Side-chain swaps in an antibody Fv modelled against UPF0342 protein AXF21_01340

The target is UPF0342 protein AXF21_01340, with the sequence: MNVYDTAHNLANAIKESQEYKDYAALKEKIDANPELSGMMKDFESKQLDLQTRQMVGEEVTEDAQKTVQELYAIVMKDPSAAAYLQAQMRFSIMMNDVYKILGDAMGIGNPQ

The starting Fv, with heavy (H:) and light (L:) chains each numbered sequentially, is: VH: EVTLKESGPALVKPTQTLTLTCTFSGFSLDTPGGGVGWIRQPPGKALEWLANILSNDGKHYNPSLKNRLTISKDTSKNQVVLTMTNMDPVDTATYYCARGNSVALLVWGQGTMVTVSS VL: DIQMTQSPSSLSASVGDRVTITCLASEDIDTSPAWYQQKPGKAPKLLIYATDKLLSGVPSRFSGSGSGTDYTLTISSLQPEDFATYYCQQMINWIATFGGGTKVEIK

Backbone model:
Amino acid sequence: MNVYDTAHNLANAIKESQEYKDYAALKEKIDANPELSGMMKDFESKQLDLQTRQMVGEEVTEDAQKTVQELYAIVMKDPSAAAYLQAQMRFSIMMNDVYKILGDAMGIGNPQ
Amino acid sequence: EVTLKESGPALVKPTQTLTLTCTFSGFSLDTPGGGVGWIRQPPGKALEWLANILSNDGKHYNPSLKNRLTISKDTSKNQVVLTMTNMDPVDTATYYCARGNSVALLVWGQGTMVTVSS
Amino acid sequence: DIQMTQSPSSLSASVGDRVTITCLASEDIDTSPAWYQQKPGKAPKLLIYATDKLLSGVPSRFSGSGSGTDYTLTISSLQPEDFATYYCQQMINWIATFGGGTKVEIK
């Protein structure tokens, strides 16, 4: 069993998966629209900021919550943006599962 | 309220394996996008990041220490464990655990001093 | 491996002075840096994340700025309680690197 051949086969399998194809196509569609791409990045940044403040124990202001909710509503009106968020989640779950399989195998003999 | 506390031996002999436990409360490692990290600080020196473990069991290690570190979690006990092999006197430091996410180490434990000496 | 070069390593200033601490990354870190304050015998405390976002309870005299590889922490009017060591930190792809620290002493 050749490690390089197996790694290439895994990469090809990921690229041929429906999870990757959906994510990649929708990402390209979002990136091709500068206004939508900018709004998506703004939403994701503000959502991460809100999450970060909650995690450090700060009380989340009504204004901060309202801003995130308003951006989410605007982004979700675009069907491609809504589909993109779902595809991103499914692809992320698949990749986490792949990394977990590799990590478990190496953890038996080589912790990483 | 979020708290973390480090526990483990105060003294370790050279070549021994150090095992440190981070026990936390006020959050769960089931929360997406977050994790627990380990950082050390030799006396009078800079902070050095060691490893982190995420809610999805993703693990990352300081590349300069990768073959010496193992991180694991027990979400039912709210614990994260760091193991560091082949301890040397240069590894004498205060060891911290901290709750973090993709942007920062947000809440830190008080630290535990580990001395590596014959 | 991303290196963080922090300067100066120490400084001494008077109450009321404007203090600037610089952090240079070996490659673009996409506005990711955080800044920590550490007082003697205490754990570090997060002040700023994502370049310029202050935590609640951090005095407004603290600010962060920068882009690409060049980042700064500024204290607009130094106070006696700001005597501490400050660290910058990047975390790209969950691999963290700290700067060497800047010790701020009040005259």

Every structure and every effect on binding described here comes from computation rather than experiment.

1. The first swap, H:G58->E, replaces a CDR-H2 glycine that has no consistent contact with the target. Predicted binding is stronger, and this variant becomes the parent, the design on which subsequent swaps are made. The glutamate lies against target Y99 and forms a hydrogen bond with it. The gain probably comes from reaching a tyrosine that glycine, having no side chain, leaves unused.

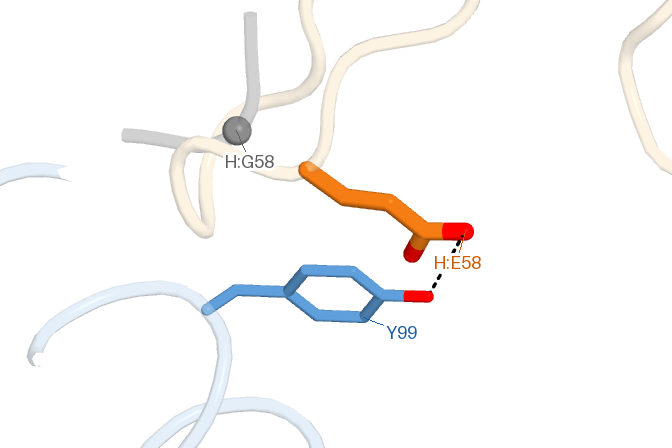
H:G58->E beside target Y99, with the old residue in gray, the new one in orange and the target in blue. Dashes in these pictures mark polar contacts in a single prediction; the discussion ignores those that don't recur across predictions.

2. In CDR-H3, H:G100->V alters a glycine that only grazes target M55. The swap improves predicted binding and is carried forward. Valine makes just as little contact with M55, and H:L106 loses its contact with target T52, so the contacts do not explain the gain. One possibility is that the branched residue restricts a flexible loop to a useful shape.

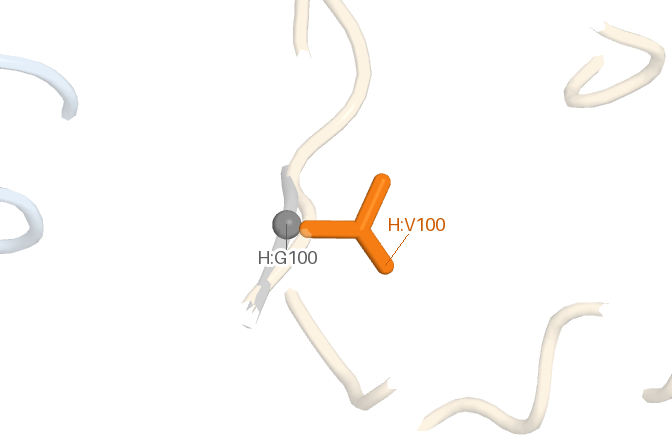
H:G100->V, with no target residue near enough to be drawn.

3. H:V107->W enlarges a CDR-H3 residue that rests against target V56. Predicted binding is weaker, so the parent keeps valine. Tryptophan still meets V56 but finds no additional partner. A small aliphatic side chain seems sufficient for this hydrophobic contact, and the bulky indole may be harder to accommodate.

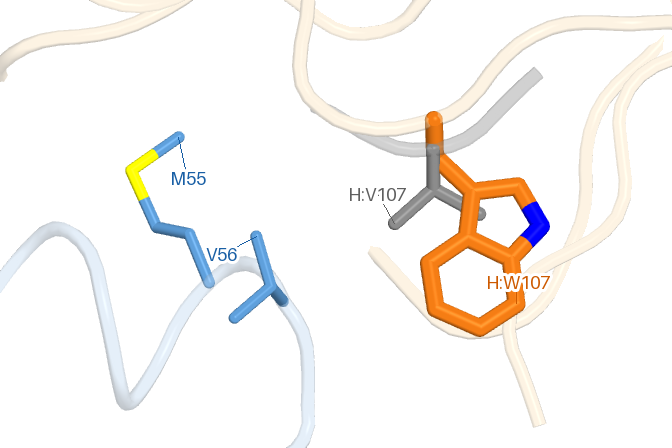
H:V107->W with target M55 and V56.

4. L:Y49->H changes a framework tyrosine that lies against target D49, T52 and R53 and hydrogen-bonds to both of the charged residues. Predicted binding is essentially unchanged, and the swap is not kept. Histidine preserves the hydrogen bond to target D49 and the packing with D49 and T52, but no longer reaches R53. The tyrosine's link to that arginine therefore appears to add little.

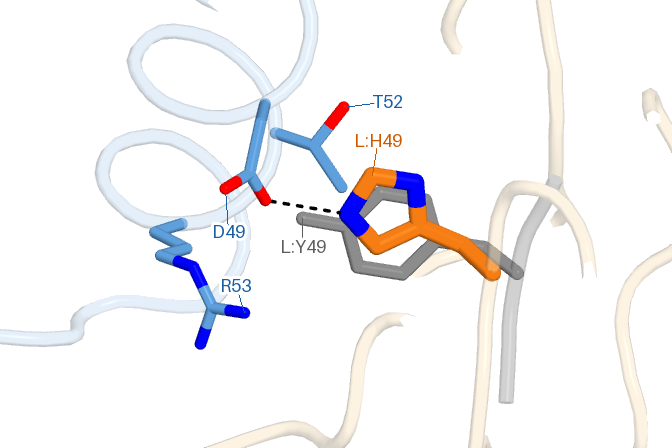
L:Y49->H with target D49, T52 and R53.

5. H:E58->G restores the original CDR-H2 glycine in place of the glutamate that touches and hydrogen-bonds to target Y99. The reversal reduces predicted binding, and glutamate stays. Glycine again has no lasting contact with the target. This agrees with round 1 and suggests that reaching Y99 remains valuable with H:V100 present.

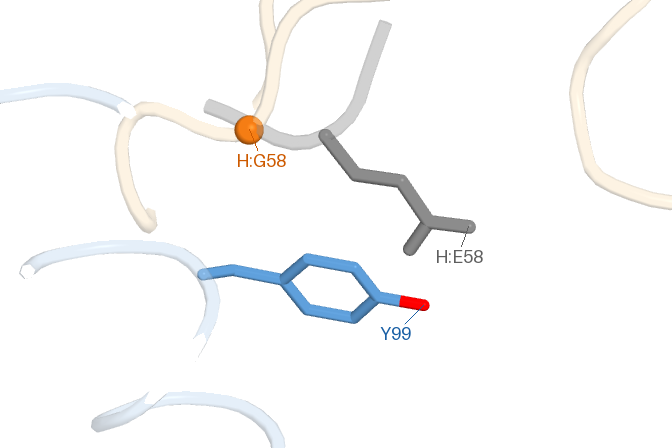
H:E58->G beside target Y99.

6. In CDR-H1, H:G33->E puts an acidic side chain on a glycine that is marginally in contact with target Q51. There is no clear change in predicted binding, and the parent is retained. Glutamate settles against Q51 without forming a hydrogen bond or salt bridge. The added contact may only repay the cost of partly removing a charged group from water.

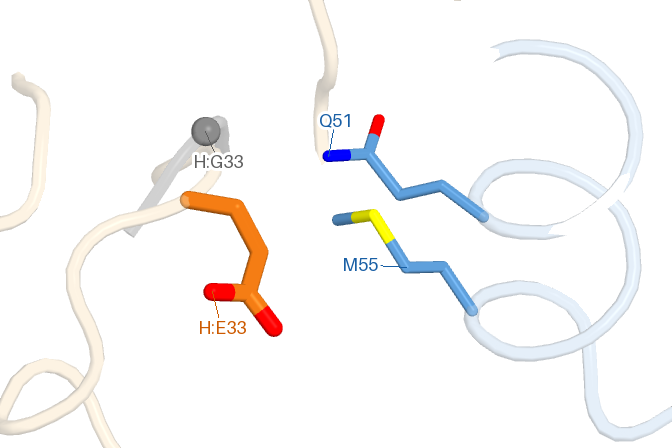
H:G33->E with target Q51 and M55.

7. L:K53->E reverses the charge of a CDR-L2 lysine that lightly brushes target D49 and R53. Predicted binding stays about level, so lysine remains. The glutamate forms a salt bridge with target R53 but also sits near the negative charge of D49. Attraction and repulsion plausibly cancel, as can happen where a target presents opposite charges side by side.

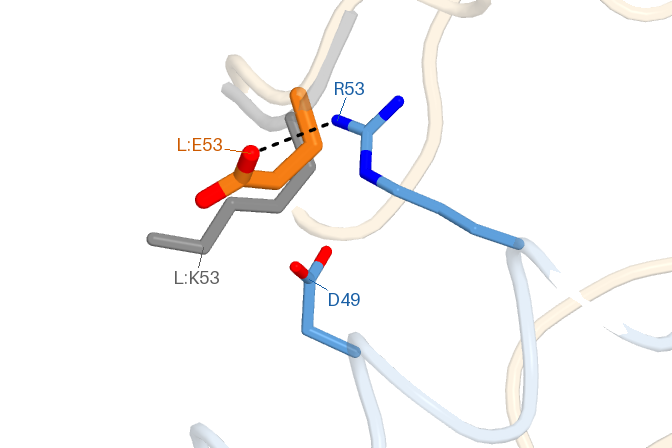
L:K53->E with target D49 and R53.

8. H:K59->H replaces a CDR-H2 lysine that has only a glancing contact with target G109. Predicted binding is improved, and the variant becomes the new parent. Histidine lies against I108 in a target loop, as does the framework residue H:S72 after the swap. H:D57 regains the salt bridge to target K100 seen in the starting design, while also approaching the like-charged D104. A compact ring probably covers the hydrophobic isoleucine better than a flexible, charged chain, although the neighbouring adjustments may contribute.

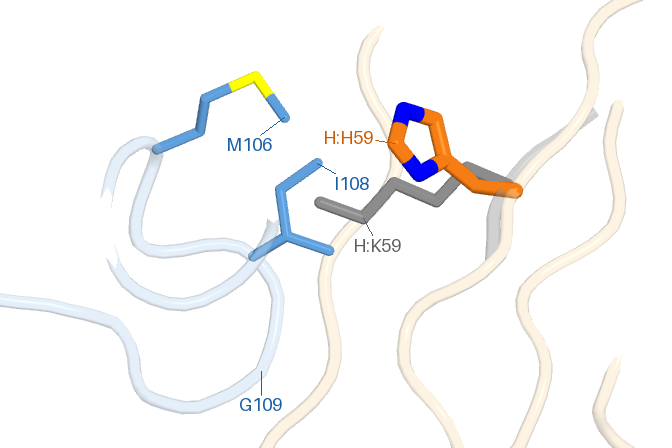
H:K59->H with target M106, I108 and G109.

9. H:G33->A adds a methyl group to the CDR-H1 glycine at the fringe of target Q51. Predicted binding is much the same, and glycine is retained. Alanine only skims target Q51 and M55. Taken with round 6, this suggests a peripheral position that accepts a side chain but profits from neither of those tried.

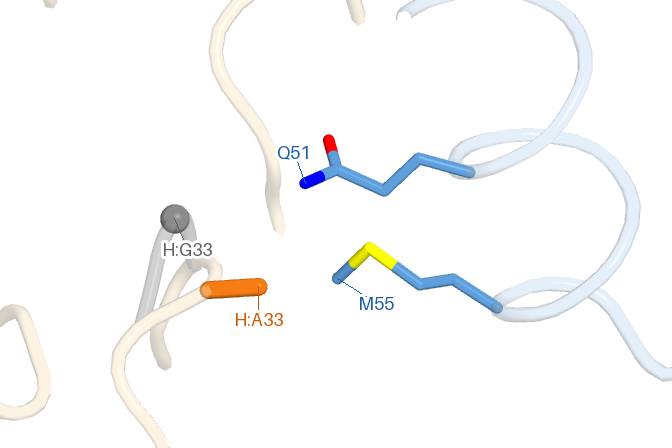
H:G33->A with target Q51 and M55.

10. L:Y49->V puts a short aliphatic residue in place of the framework tyrosine, which spans target D49, T52 and R53 and hydrogen-bonds to D49 and R53. The swap leaves predicted binding about unchanged and is set aside. Valine keeps only the contact with T52. Tyrosine, histidine and valine all share that contact, so it may be the useful part, while the hydrogen bonds may be worth little more than those the same groups would make with water.

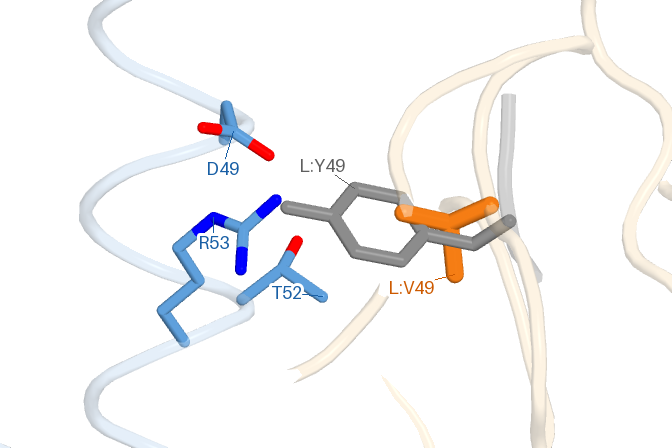
L:Y49->V with target D49, T52 and R53.

11. H:E58->W exchanges the CDR-H2 glutamate, which in the current parent leans on target Y99 without the earlier hydrogen bond. Predicted binding is reduced, and the parent stands. Tryptophan contacts target Y99 and N110, and H:V103 gains a contact with T52. However, target I108 loses both its packing with H:S72 and its backbone hydrogen bond with H:K73. The large ring may displace this target loop, at a cost not offset by the new contacts or by separating H:K73 from the like-charged target K100.

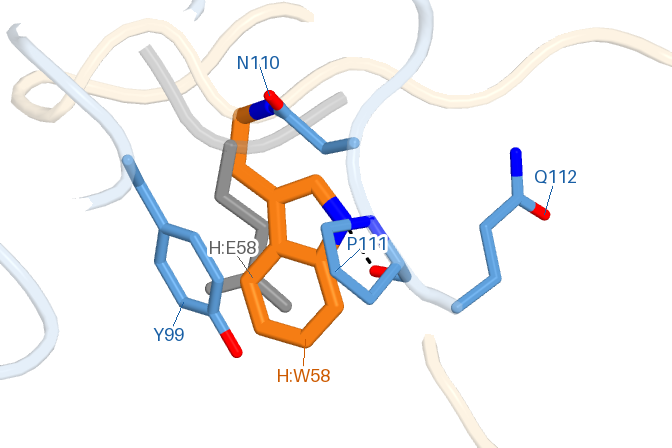
H:E58->W with target Y99, N110, P111 and Q112.

12. In CDR-L2, L:S56->G trims a serine that touches target E58 and hydrogen-bonds to it through both backbone and side chain. Predicted binding hardly moves, and serine stays. Glycine retains only the backbone hydrogen bond, and elsewhere H:K73 is no longer close to target K100. The serine hydroxyl appears dispensable, perhaps because the main chain supplies the more useful interaction.

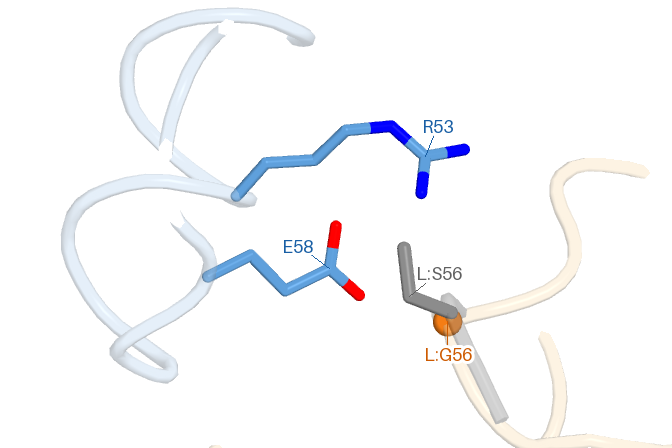
L:S56->G with target R53 and E58.

13. H:L106->I shifts the branch point of a CDR-H3 leucine that nestles against target M55 and V56. The result is weaker predicted binding, so leucine is kept. Isoleucine touches T52 as well as M55 and V56. New hydrogen bonds join the H:G33 backbone to target Q51 and L:Y49 to the backbone of target D49, while L:Y49 loses its packing with R53. These mostly added contacts do not account for the loss; branching next to the backbone may simply fit this site less comfortably.

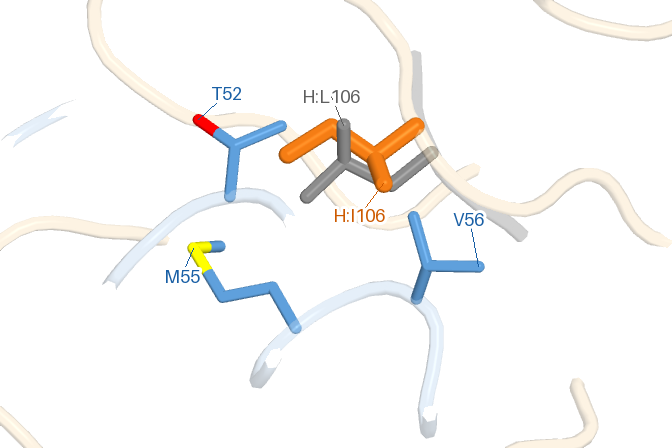
H:L106->I with target T52, M55 and V56.

14. H:N56->G removes a CDR-H2 amide that sits against target N96 and hydrogen-bonds to it. Predicted binding is weaker, and the swap is dropped. Glycine gives up N96 and instead forms a main-chain hydrogen bond with the backbone of target K100. The salt bridge from H:D57 to K100 and the backbone bond from H:K73 to I108 both disappear, although H:K73 also moves clear of K100. The asparagine probably provides a well-matched polar contact and helps position its neighbours.

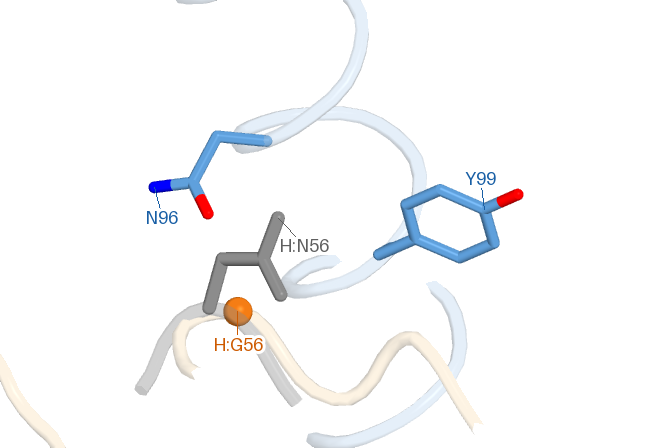
H:N56->G with target N96 and Y99.

15. H:N56->P substitutes a rigid ring for the same asparagine, the hydrogen-bond partner of target N96. This also reduces predicted binding, and asparagine remains. Proline touches N96 but has no polar side-chain group with which to bond to it. H:D57 again loses its salt bridge, H:S72 leaves target I108, and H:K73 moves away from K100. Since both a flexible and a rigid replacement fall short, the amide and the loop arrangement it supports seem to matter.

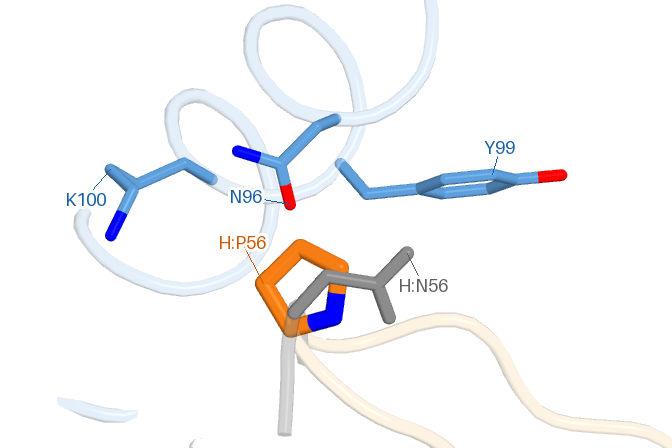
H:N56->P with target N96, Y99 and K100.

16. H:H59->Y places a larger ring at the CDR-H2 position where histidine covers target I108. Predicted binding is effectively unchanged, and the parent keeps histidine. Tyrosine maintains the I108 contact and extends to target M106. The similar showing of the two rings supports the idea that covering I108 is the main benefit, with little to gain from further reach.

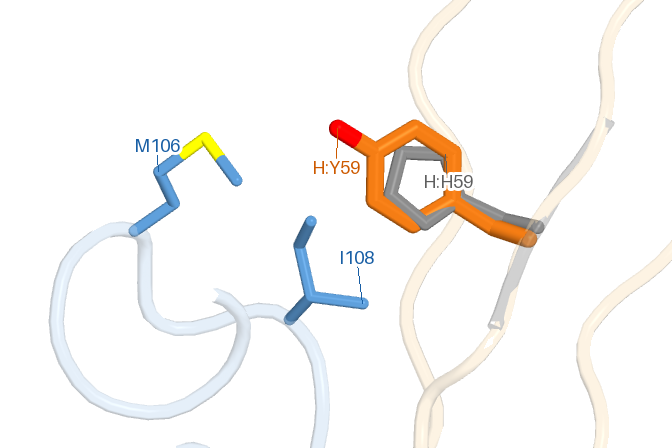
H:H59->Y with target M106 and I108.

17. L:S56->M lengthens the CDR-L2 serine that engages target E58 through its hydroxyl and backbone. No appreciable difference in predicted binding follows, and the swap is not adopted. Methionine lies along target E58 and preserves the backbone hydrogen bond. Serine, glycine and methionine all make that bond, which may explain why such different residues are interchangeable here.

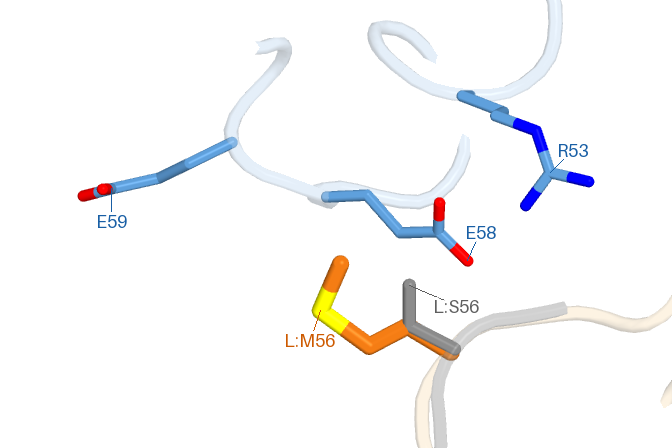
L:S56->M with target R53, E58 and E59.

18. H:L106->T introduces a smaller, polar residue where the CDR-H3 leucine meets target M55 and V56. Predicted binding is reduced, leaving the parent as it is. Threonine contacts the same residues but presumably offers them less hydrophobic surface. Like isoleucine, it also branches next to the backbone, so both results are consistent with a preference for the shape of leucine.

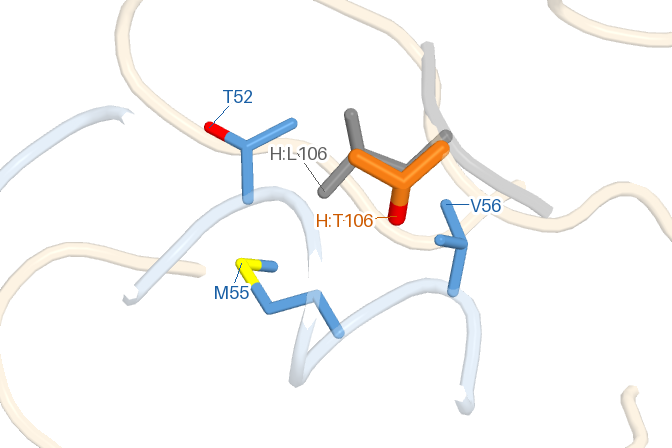
H:L106->T with target T52, M55 and V56.

The best design overall is the parent established in round 8, which carries H:G58->E + H:G100->V + H:K59->H. Its predicted binding is far stronger than that of the starting Fv, and its interface is modelled with confidence.

Its sequence is: VH: EVTLKESGPALVKPTQTLTLTCTFSGFSLDTPGGGVGWIRQPPGKALEWLANILSNDEHHYNPSLKNRLTISKDTSKNQVVLTMTNMDPVDTATYYCARVNSVALLVWGQGTMVTVSS VL: DIQMTQSPSSLSASVGDRVTITCLASEDIDTSPAWYQQKPGKAPKLLIYATDKLLSGVPSRFSGSGSGTDYTLTISSLQPEDFATYYCQQMINWIATFGGGTKVEIK

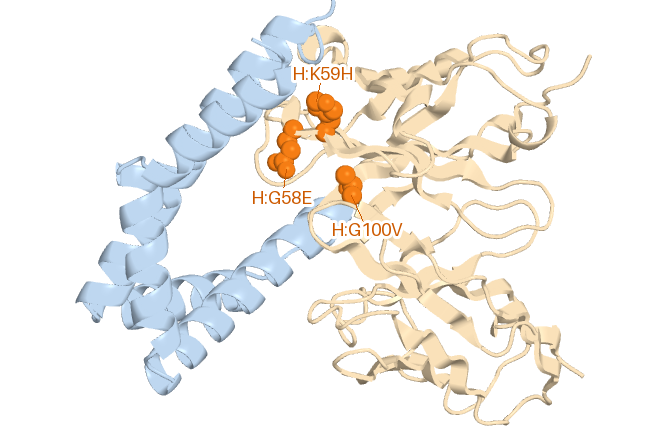
The whole final complex, with the target in pale blue, the Fv in pale orange and the side chains that differ from the start as orange spheres.

Against this target, the predictions favor a binder that engages two regions. Along the target stretch from N96 to I108, they favor an amide at H:56 for N96, glutamate at H:58 for Y99, and a ring such as histidine or tyrosine at H:59 for I108. The salt bridge from H:D57 to target K100 and the framework contacts with I108 accompany this arrangement, although no swap tests them directly. At the hydrophobic patch formed by target M55 and V56, the preference is for leucine at H:106 and a compact valine at H:107, with valine rather than glycine nearby at H:100.

The predictions disfavor glycine or proline at H:56, glycine or tryptophan at H:58, isoleucine or threonine at H:106, and tryptophan at H:107. They are largely indifferent to the swaps tried at H:33, L:49, L:53 and L:56, where an added contact, or a salt bridge placed beside a like charge, brings no clear gain in predicted binding.